Engineer: A lone phenylalanine sits among acidic residues at this largely helical site, on a Ppx/GppA phosphatase domain-containing protein from Burkholderiales.

The target is: MSGERVFLRLGATATWLERDGDEDQGRSLALDVGSASTAQRFFRGDLPTPLELERAIDHVEDELMRAVAWTAGRSTLVADHPLVRALAQAEGPAGAVLTREVVEGLFQRLASGALGDPSALRGLPAGKEAAATLLILRELMHHLGFSQVVVAPPSPGAALP

The starting nanobody, numbered sequentially, is: QVQLVESGGGLVQAGGSLTLSCVASGRGASKMALGWFRQAPGKEREFVAAISSKGGETNYADSVKGRFTISRDDAKNTVYLQMNSLKPEETAVYYCAAGPSSRSATREGRYFYWGQGTQVTVSS

Backbone model:
């Protein structure tokens, strides 16, 4: 029951996955894909071309192979990430969940903008790092089989003395 | 935005044949790989066949090899799926898909645009 969730941290140079409710509290998996590193490697400008998206997808999918067995049987990502929160809030009044179908639609809008339809980009976060973040999230959901991303409550502050 | 419109679905007896068509339109559509996927009731969508943007590479799911043929007419920007020796288990909604892949990719994530689907029903 609680083993259906994977906690997701999308970083600038790496992505971390952690299991919910695991008695082995040290269980985590680090993947060598991040929003800034992917954008810098594959996207020349703020709006990637369709070919640049394909090359980034190849790279991200290769890294995600390491996680296939680790995530098997789990269907929900839980993320505390500003872009994920912004996208979920834009999708409706609950503002707490992005389904795989919604994420795919957002990615299709990015691709349509890349093909010269600027109206498709209305309301999407701008910039190549935002595009990379959306791409990585899409690949996590499609390649590893997650049906939804639940927005985590904001982290407790790091206001430790 | 690329748009895909499927046609040619319908009811056919087991052992019969059917040809599906998909017209791709929109900016960049002529440069895309095109594929067919299908989704049976209660099942996940699965790969059927794909053809590269230049038409030189094709790929087929093992379950349809030798019976299905994918082709494209670049002048009409249309992809076809000729389905022969149809079996009842091939009853599904068939979706046309397009992606900017330089090759005939088999994975769903490589396709960015999808049609609404056309129903194929194979009666026993």
């Amino acid at each position: 029951m609680s083993g259906e969730r994977v906690f997701l941290r999308l970083g600038a140079t790496a992505t971390w996955l952690e299991r919910d409710g695991d008695e082995d509290q040290g269980r985590s998996l680090a993947l060598d894909v991040g929003s800034a590193s992917t954008a810098q490697r594959f996207f020349r400008g703020d709006l990637p071309t369709p070919l640049e998206l394909e090359r980034a997808i190849d790279h991200v999918e290769d890294e995600l192979m390491r996680a296939v067995a680790w995530t098997a049987g789990r269907s929900t990502l839980v993320a505390d990430h500003p872009l994920v929160r912004a996208l979920a809030q834009a999708e409706g009044p609950a503002g707490a969940v992005l389904t795989r179908e919604v994420v795919e639609g957002l990615f299709q809008r990015l691709a349509s903008g890349a093909l010269g339809d600027p109206s498709a980009l209305r309301g999407l976060p701008a910039g190549k790092e935002a595009a990379a973040t959306l791409l990585i999230l899409r690949e996590l959901m499609h390649h590893l089989g997650f049906s939804q991303v639940v927005v985590a409550p904001p982290s407790p502050g790091a206001a430790l003395p | 935005q690329v748009q895909l419109v499927e046609s040619g679905g319908g009811l056919v007896q087991a052992g019969g044949s059917l040809t599906l068509s998909c017209v791709a339109s929109g900016r960049g559509a002529s440069k895309m790989a095109l594929g067919w996927f299908r989704q049976a009731p209660g099942k996940e969508r699965e790969f059927v066949a794909a053809i590269s943007s230049k038409g030189g590479e094709t790929n087929y799911a093992d379950s349809v090899k030798g019976r299905f043929t994918i082709s494209r007419d670049d002048a009409k920007n249309t992809v076809y799926l000729q389905m022969n020796s149809l079996k009842p288990e091939e009853t599904a909604v068939y979706y046309c898909a397009a992606g900017p892949s330089s090759r005939s990719a088999t994975r769903e994530g490589r396709y960015f645009y999808w049609g609404q689907g056309t129903q194929v029903t194979v009666s026993s």

How should I read the results?

Analyst: Every structure and effect here is computed, not measured. Mutated residues are the nanobody's, and the partners they touch are the target's.

Engineer: Take alanine in place of Ser102, glutamine in place of Glu108 and glutamine in place of Tyr113. Ser102 hydrogen-bonds to Glu54 through its backbone, Glu108 grazes Arg138, and Tyr113 lies against Gln108 and Leu115 while bonding to the target's backbone.

Analyst: This mutant ranks worse than the start, with no reliable pose. Losing the ring may matter, but the mutations cannot be separated.

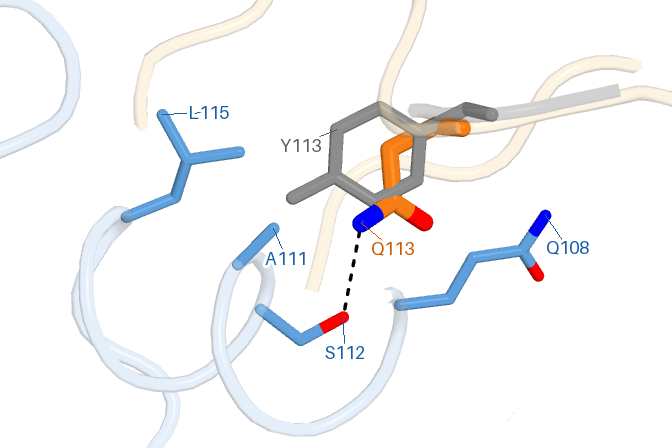
Glutamine in place of Tyr113 near target Gln108 and Leu115, with old side chains gray, new ones orange and the target blue. The close-ups each come from a single predicted structure, whose polar contacts are dashed; the text counts only contacts that most of the models share.

Engineer: What about tyrosine in place of Arg110, which forms salt bridges with Asp58 and Glu61?

Analyst: Predicted affinity falls, and the pose becomes uncertain. Those acids probably need a positive partner.

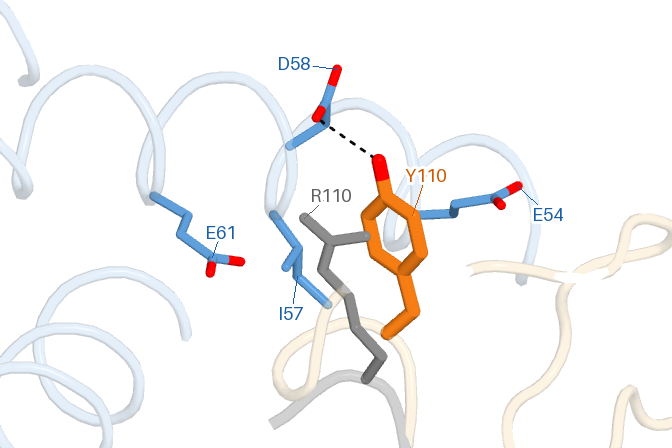
Tyrosine in place of Arg110, near target Asp58 and Glu61.

Engineer: And glycine in place of Ser102, arginine in place of Ser104 and histidine in place of Gly109? Ser102 and Gly109 make backbone bonds to Glu54 and Arg138 respectively, while Ser104 has no lasting partner.

Analyst: Predicted affinity rises sharply, making this the best design so far. His109 keeps the backbone bond and adds hydrogen bonds to Glu139, His142 and His143. Arg104 brushes Asp58, and Gly102 loses steady contact. Histidine's new reach is a plausible cause, though it is not isolated.

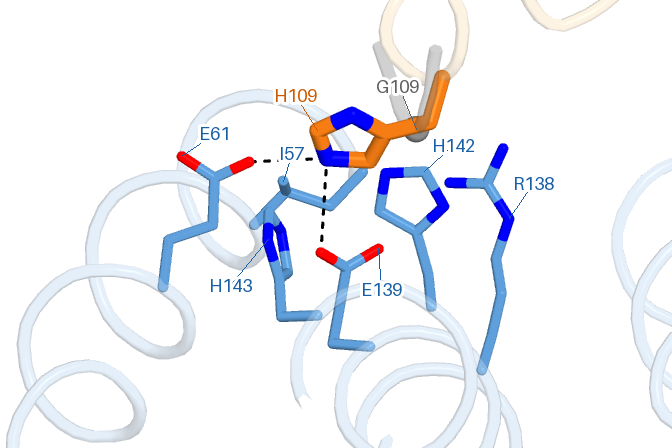
Histidine in place of Gly109, near target Glu139, His142 and His143.

Engineer: Serine in place of Lys31, which has no steady contact?

Analyst: It ranks about the same and is not kept. Serine finds no partner either.

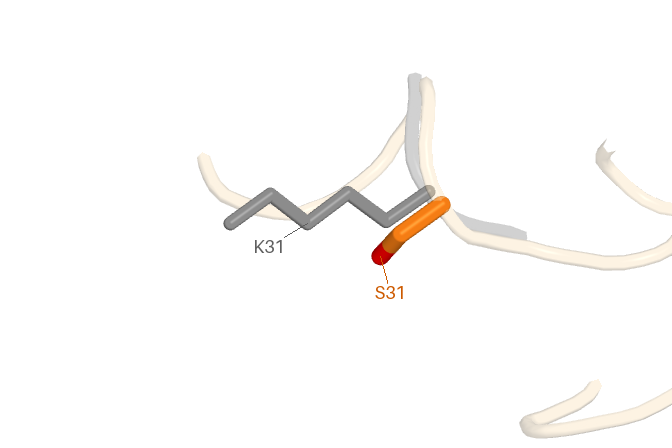
Serine in place of Lys31, with no target residue close enough to draw.

Engineer: Consider tyrosine in place of Arg27, alanine in place of Gly28 and glycine in place of Ser101. Arg27 rests on Leu115, Gly28 skims it, and Ser101 hydrogen-bonds to Glu54.

Analyst: The combination is computed to be strongly unfavorable. No dependable pose emerges, so contacts cannot explain it.

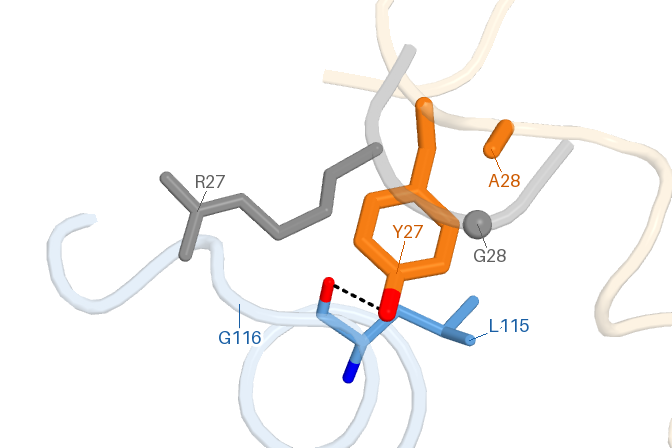
Tyrosine in place of Arg27 and alanine in place of Gly28, near target Leu115.

Engineer: How about tyrosine in place of Ser101, lysine in place of Arg110 and glycine in place of Tyr113? These residues engage Glu54, the Asp58 and Glu61 pair, and Ala111 and Leu115, respectively.

Analyst: It is predicted to bind much more weakly, without a settled pose. Lysine preserves the charge, but that does not suffice in this combination.

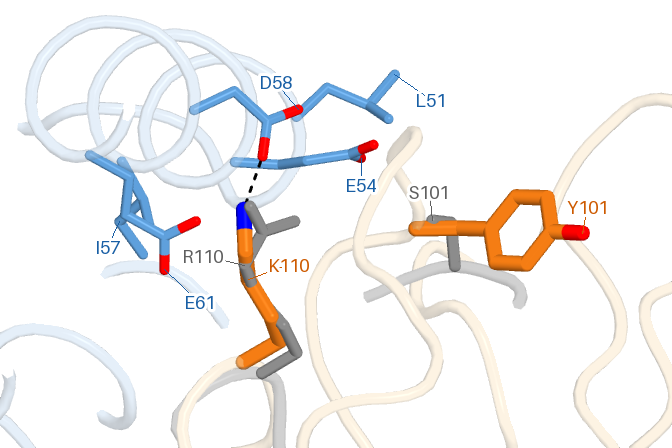
Lysine in place of Arg110 and tyrosine in place of Ser101, near target Glu54, Asp58 and Glu61.

Engineer: Histidine in place of Gly28, asparagine in place of Arg103 and valine in place of Arg110? Gly28 skims Leu115, both arginines pair with Asp58, and Arg110 also meets Ile57 and Glu61.

Analyst: That ranks far worse, and its placement is unclear. Removing positive charge opposite an acidic helix is the likely cost.

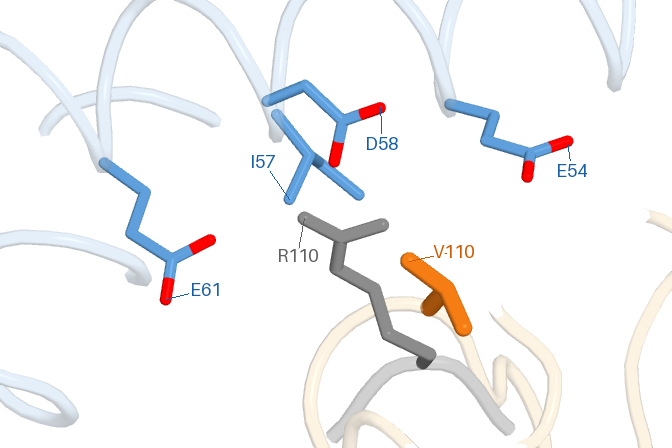
Valine in place of Arg110, near target Ile57, Asp58 and Glu61.

Engineer: What of just threonine in place of Ser101, the hydrogen-bond partner of Glu54?

Analyst: This is expected to reduce affinity. Threonine only grazes Glu54, although the nanobody's Arg110 gains a salt bridge there. The added methyl may misalign the hydroxyl in this version of the loop.

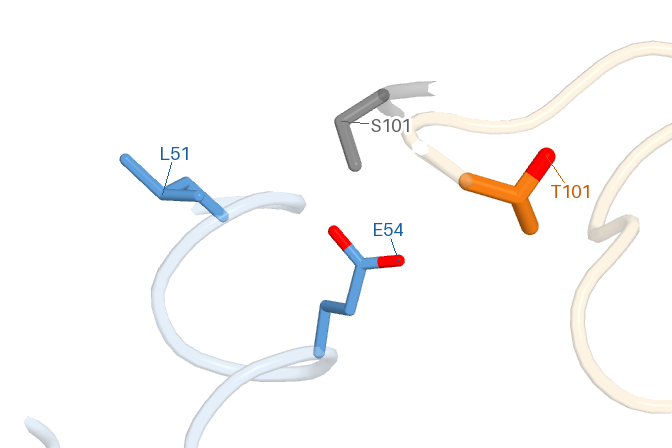
Threonine in place of Ser101, near target Leu51 and Glu54.

Engineer: Take tyrosine in place of both Met32 and Phe112, with isoleucine in place of Tyr113. Met32 touches Leu115, Phe112 nestles against Leu53, Ile57, Phe107 and Ala111, and Tyr113 contacts Ala111 and Leu115.

Analyst: Predicted affinity falls steeply, with no trustworthy pose. A hydroxyl at 112 may suit that nonpolar patch poorly.

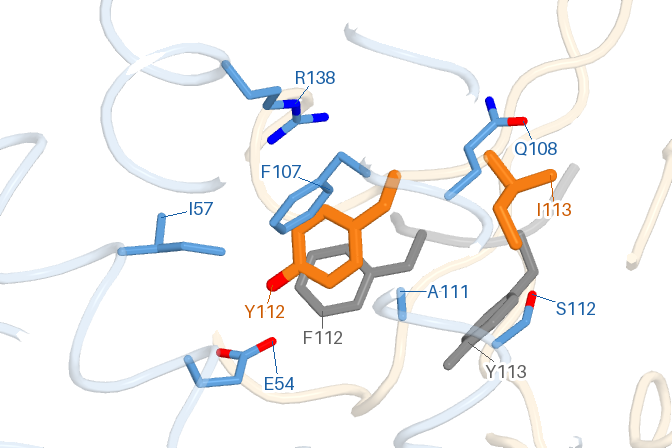
Tyrosine in place of Phe112 and isoleucine in place of Tyr113, near target Ile57, Phe107 and Ala111.

Engineer: And tryptophan in place of Arg27, serine in place of Tyr111 and tyrosine in place of Phe112? Arg27 leans on Leu115, Tyr111 brushes Arg138, and Phe112 occupies that patch.

Analyst: This ranks far worse, again with an uncertain pose. Tyr112 is a recurring suspect, but it does not appear alone.

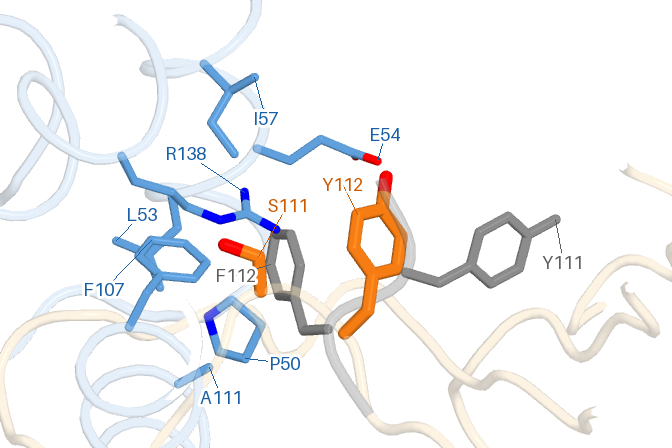
Tyrosine in place of Phe112 and serine in place of Tyr111, laid onto the earlier pose near target Phe107 and Arg138.

Engineer: Threonine in place of Ser101, tyrosine in place of His109 and leucine in place of Phe112? Ser101 bonds to Glu54, His109 to Arg138, Glu139, His142 and His143, and Phe112 covers the nonpolar patch.

Analyst: Together they are computed to be very unfavorable. The pose shifts, Thr101 grazes Glu54, and Leu112 meets Phe107 and Gln108. Tyr109 bonds to Glu61 but gives up the hydrogen bonds to Glu139 and both histidines, which may explain the drop.

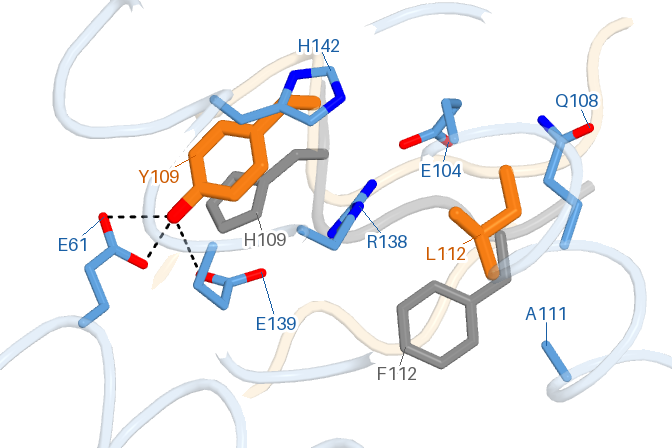
Tyrosine in place of His109 and leucine in place of Phe112, near target Gln108, Glu139 and His142.

Engineer: Consider phenylalanine in place of Met32, arginine in place of His109 and alanine in place of Arg110. The originals contact Leu115, the cluster around His142, and Ile57, Asp58 and Glu61, respectively.

Analyst: The mutant is predicted to bind far more weakly and has no clear pose. An arginine one position over apparently cannot offset these losses.

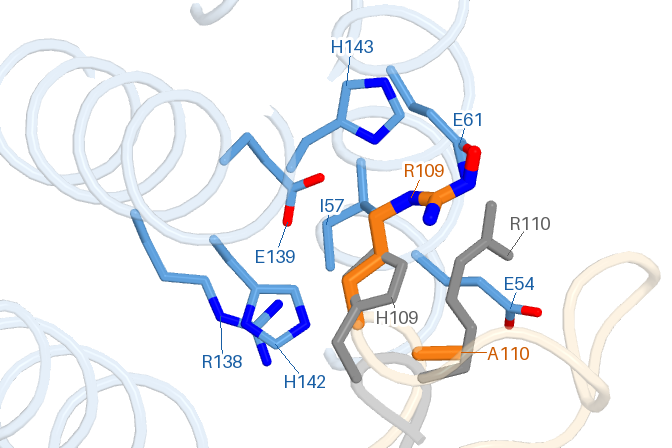
Arginine in place of His109 and alanine in place of Arg110, near target Glu61, Glu139 and His142.

Engineer: What about leucine in place of Pro100, threonine in place of Ser101 and phenylalanine in place of Tyr113? Pro100 touches Pro50, Leu51 and Glu54, Ser101 bonds to Glu54, and Tyr113 bonds to Ala111's backbone and touches Leu115.

Analyst: It ranks better and becomes the best design so far. Leu100 reaches Leu53, Thr101 grazes Glu54, and Phe113 keeps only Leu115. The nanobody's Gly102 gains a backbone bond to Glu54, and its Arg104 pairs with Asp62. Since threonine alone ranks worse, its companions probably compensate, perhaps by reseating the loop.

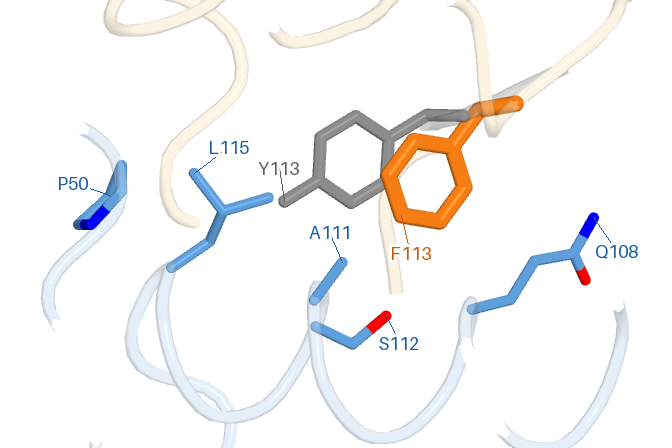
Phenylalanine in place of Tyr113, near target Ala111 and Leu115.

Engineer: Arginine in place of Met32, phenylalanine in place of Leu100 and serine in place of Gly102? Met32 touches Leu115, Leu100 lies against Pro50, Leu53 and Glu54, and Gly102's backbone bonds to Glu54.

Analyst: These are expected to reduce affinity. Arg32 keeps Leu115 and Phe100 adds Ala111 and Leu115, but Ser102 loses its hold on Glu54. The larger side chains may displace the loop.

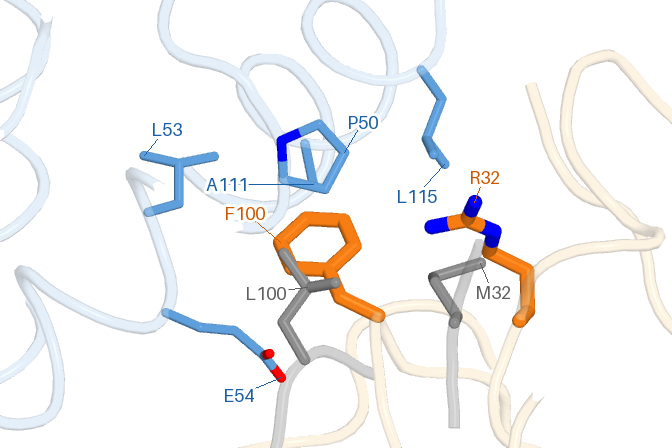
Phenylalanine in place of Leu100 and arginine in place of Met32, near target Leu53 and Leu115.

Engineer: And only leucine in place of Phe112? The ring now touches Ile57, Phe107, Ala111 and Arg138, while its backbone bonds to Gln108.

Analyst: Predicted affinity rises, so this is the best design so far. Leucine retains just Phe107 and the backbone bond. Meanwhile the nanobody's Thr101 gains a backbone bond to Glu54, and its Arg103 pairs with Asp58. A smaller side chain may let the loop settle, and the earlier drop with leucine probably reflects its surroundings.

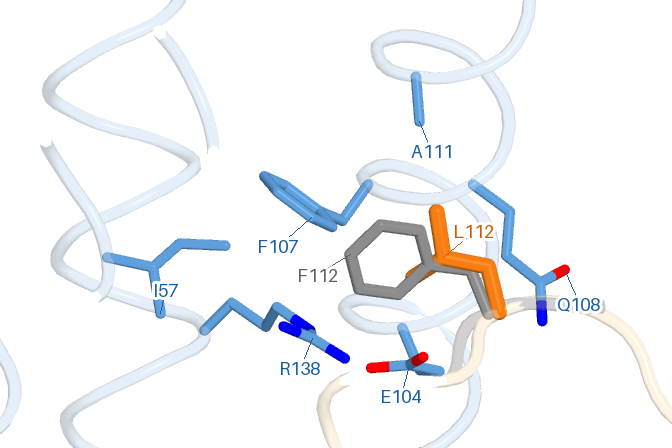
Leucine in place of Phe112, near target Phe107 and Gln108.

Engineer: Take aspartate in place of Arg103, glutamine in place of Arg104 and asparagine in place of His109. Arg103 pairs with Asp58, Arg104 with Asp58, Glu61 and Asp62, and His109 bonds to Glu61, Arg138, Glu139 and His143.

Analyst: This is computed to be strongly unfavorable. Asp103 puts negative charge beside Asp58, which Gln104 merely brushes. Asn109 preserves the hydrogen bonds, so the charge changes are the likelier cause.

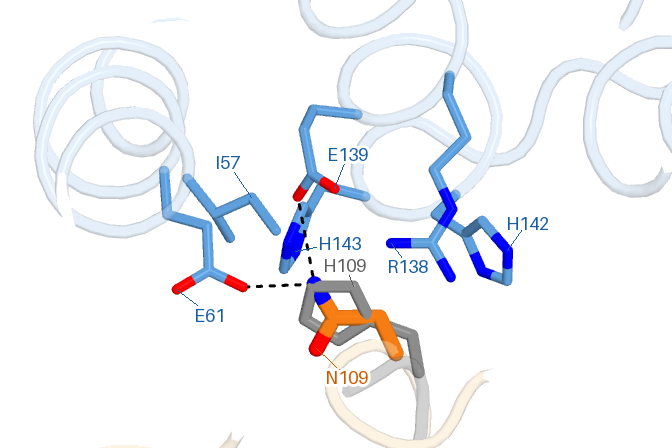
Asparagine in place of His109, near target Glu61, Glu139 and His143.

Engineer: Which design is best overall?

Analyst: The one carrying Leu100, Thr101, Gly102, Arg104, His109, Leu112 and Phe113. It ranks far better than the start, with a confidently modelled interface.

Its sequence is: QVQLVESGGGLVQAGGSLTLSCVASGRGASKMALGWFRQAPGKEREFVAAISSKGGETNYADSVKGRFTISRDDAKNTVYLQMNSLKPEETAVYYCAAGLTGRRATREHRYLFWGQGTQVTVSS

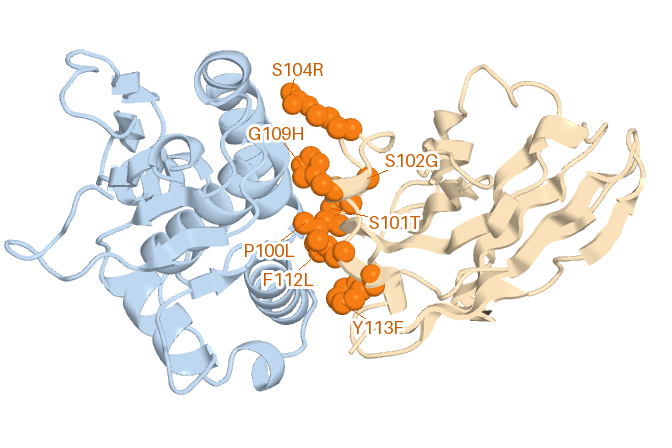
The final complex, with the target pale blue, the nanobody pale orange and changed side chains as orange spheres.

Engineer: So what does this target want?

Analyst: The predictions favor an interface carried by CDR3, with arginines at 103, 104, 107 and 110 facing the target's Asp58, Glu61 and Asp62. They favor histidine at 109 toward Glu139, His142 and His143, and small residues at 101 and 102 bonding to Glu54. Leucine suits 100, against Pro50 and Leu53, and 112, against Phe107, with an aromatic ring kept at 113. Many of these preferences come from combined mutations and remain tentative. The predictions argue against replacing Arg110, putting acids near Asp58, using tyrosine at 109 or 112, and adding bulk simply to gain contacts.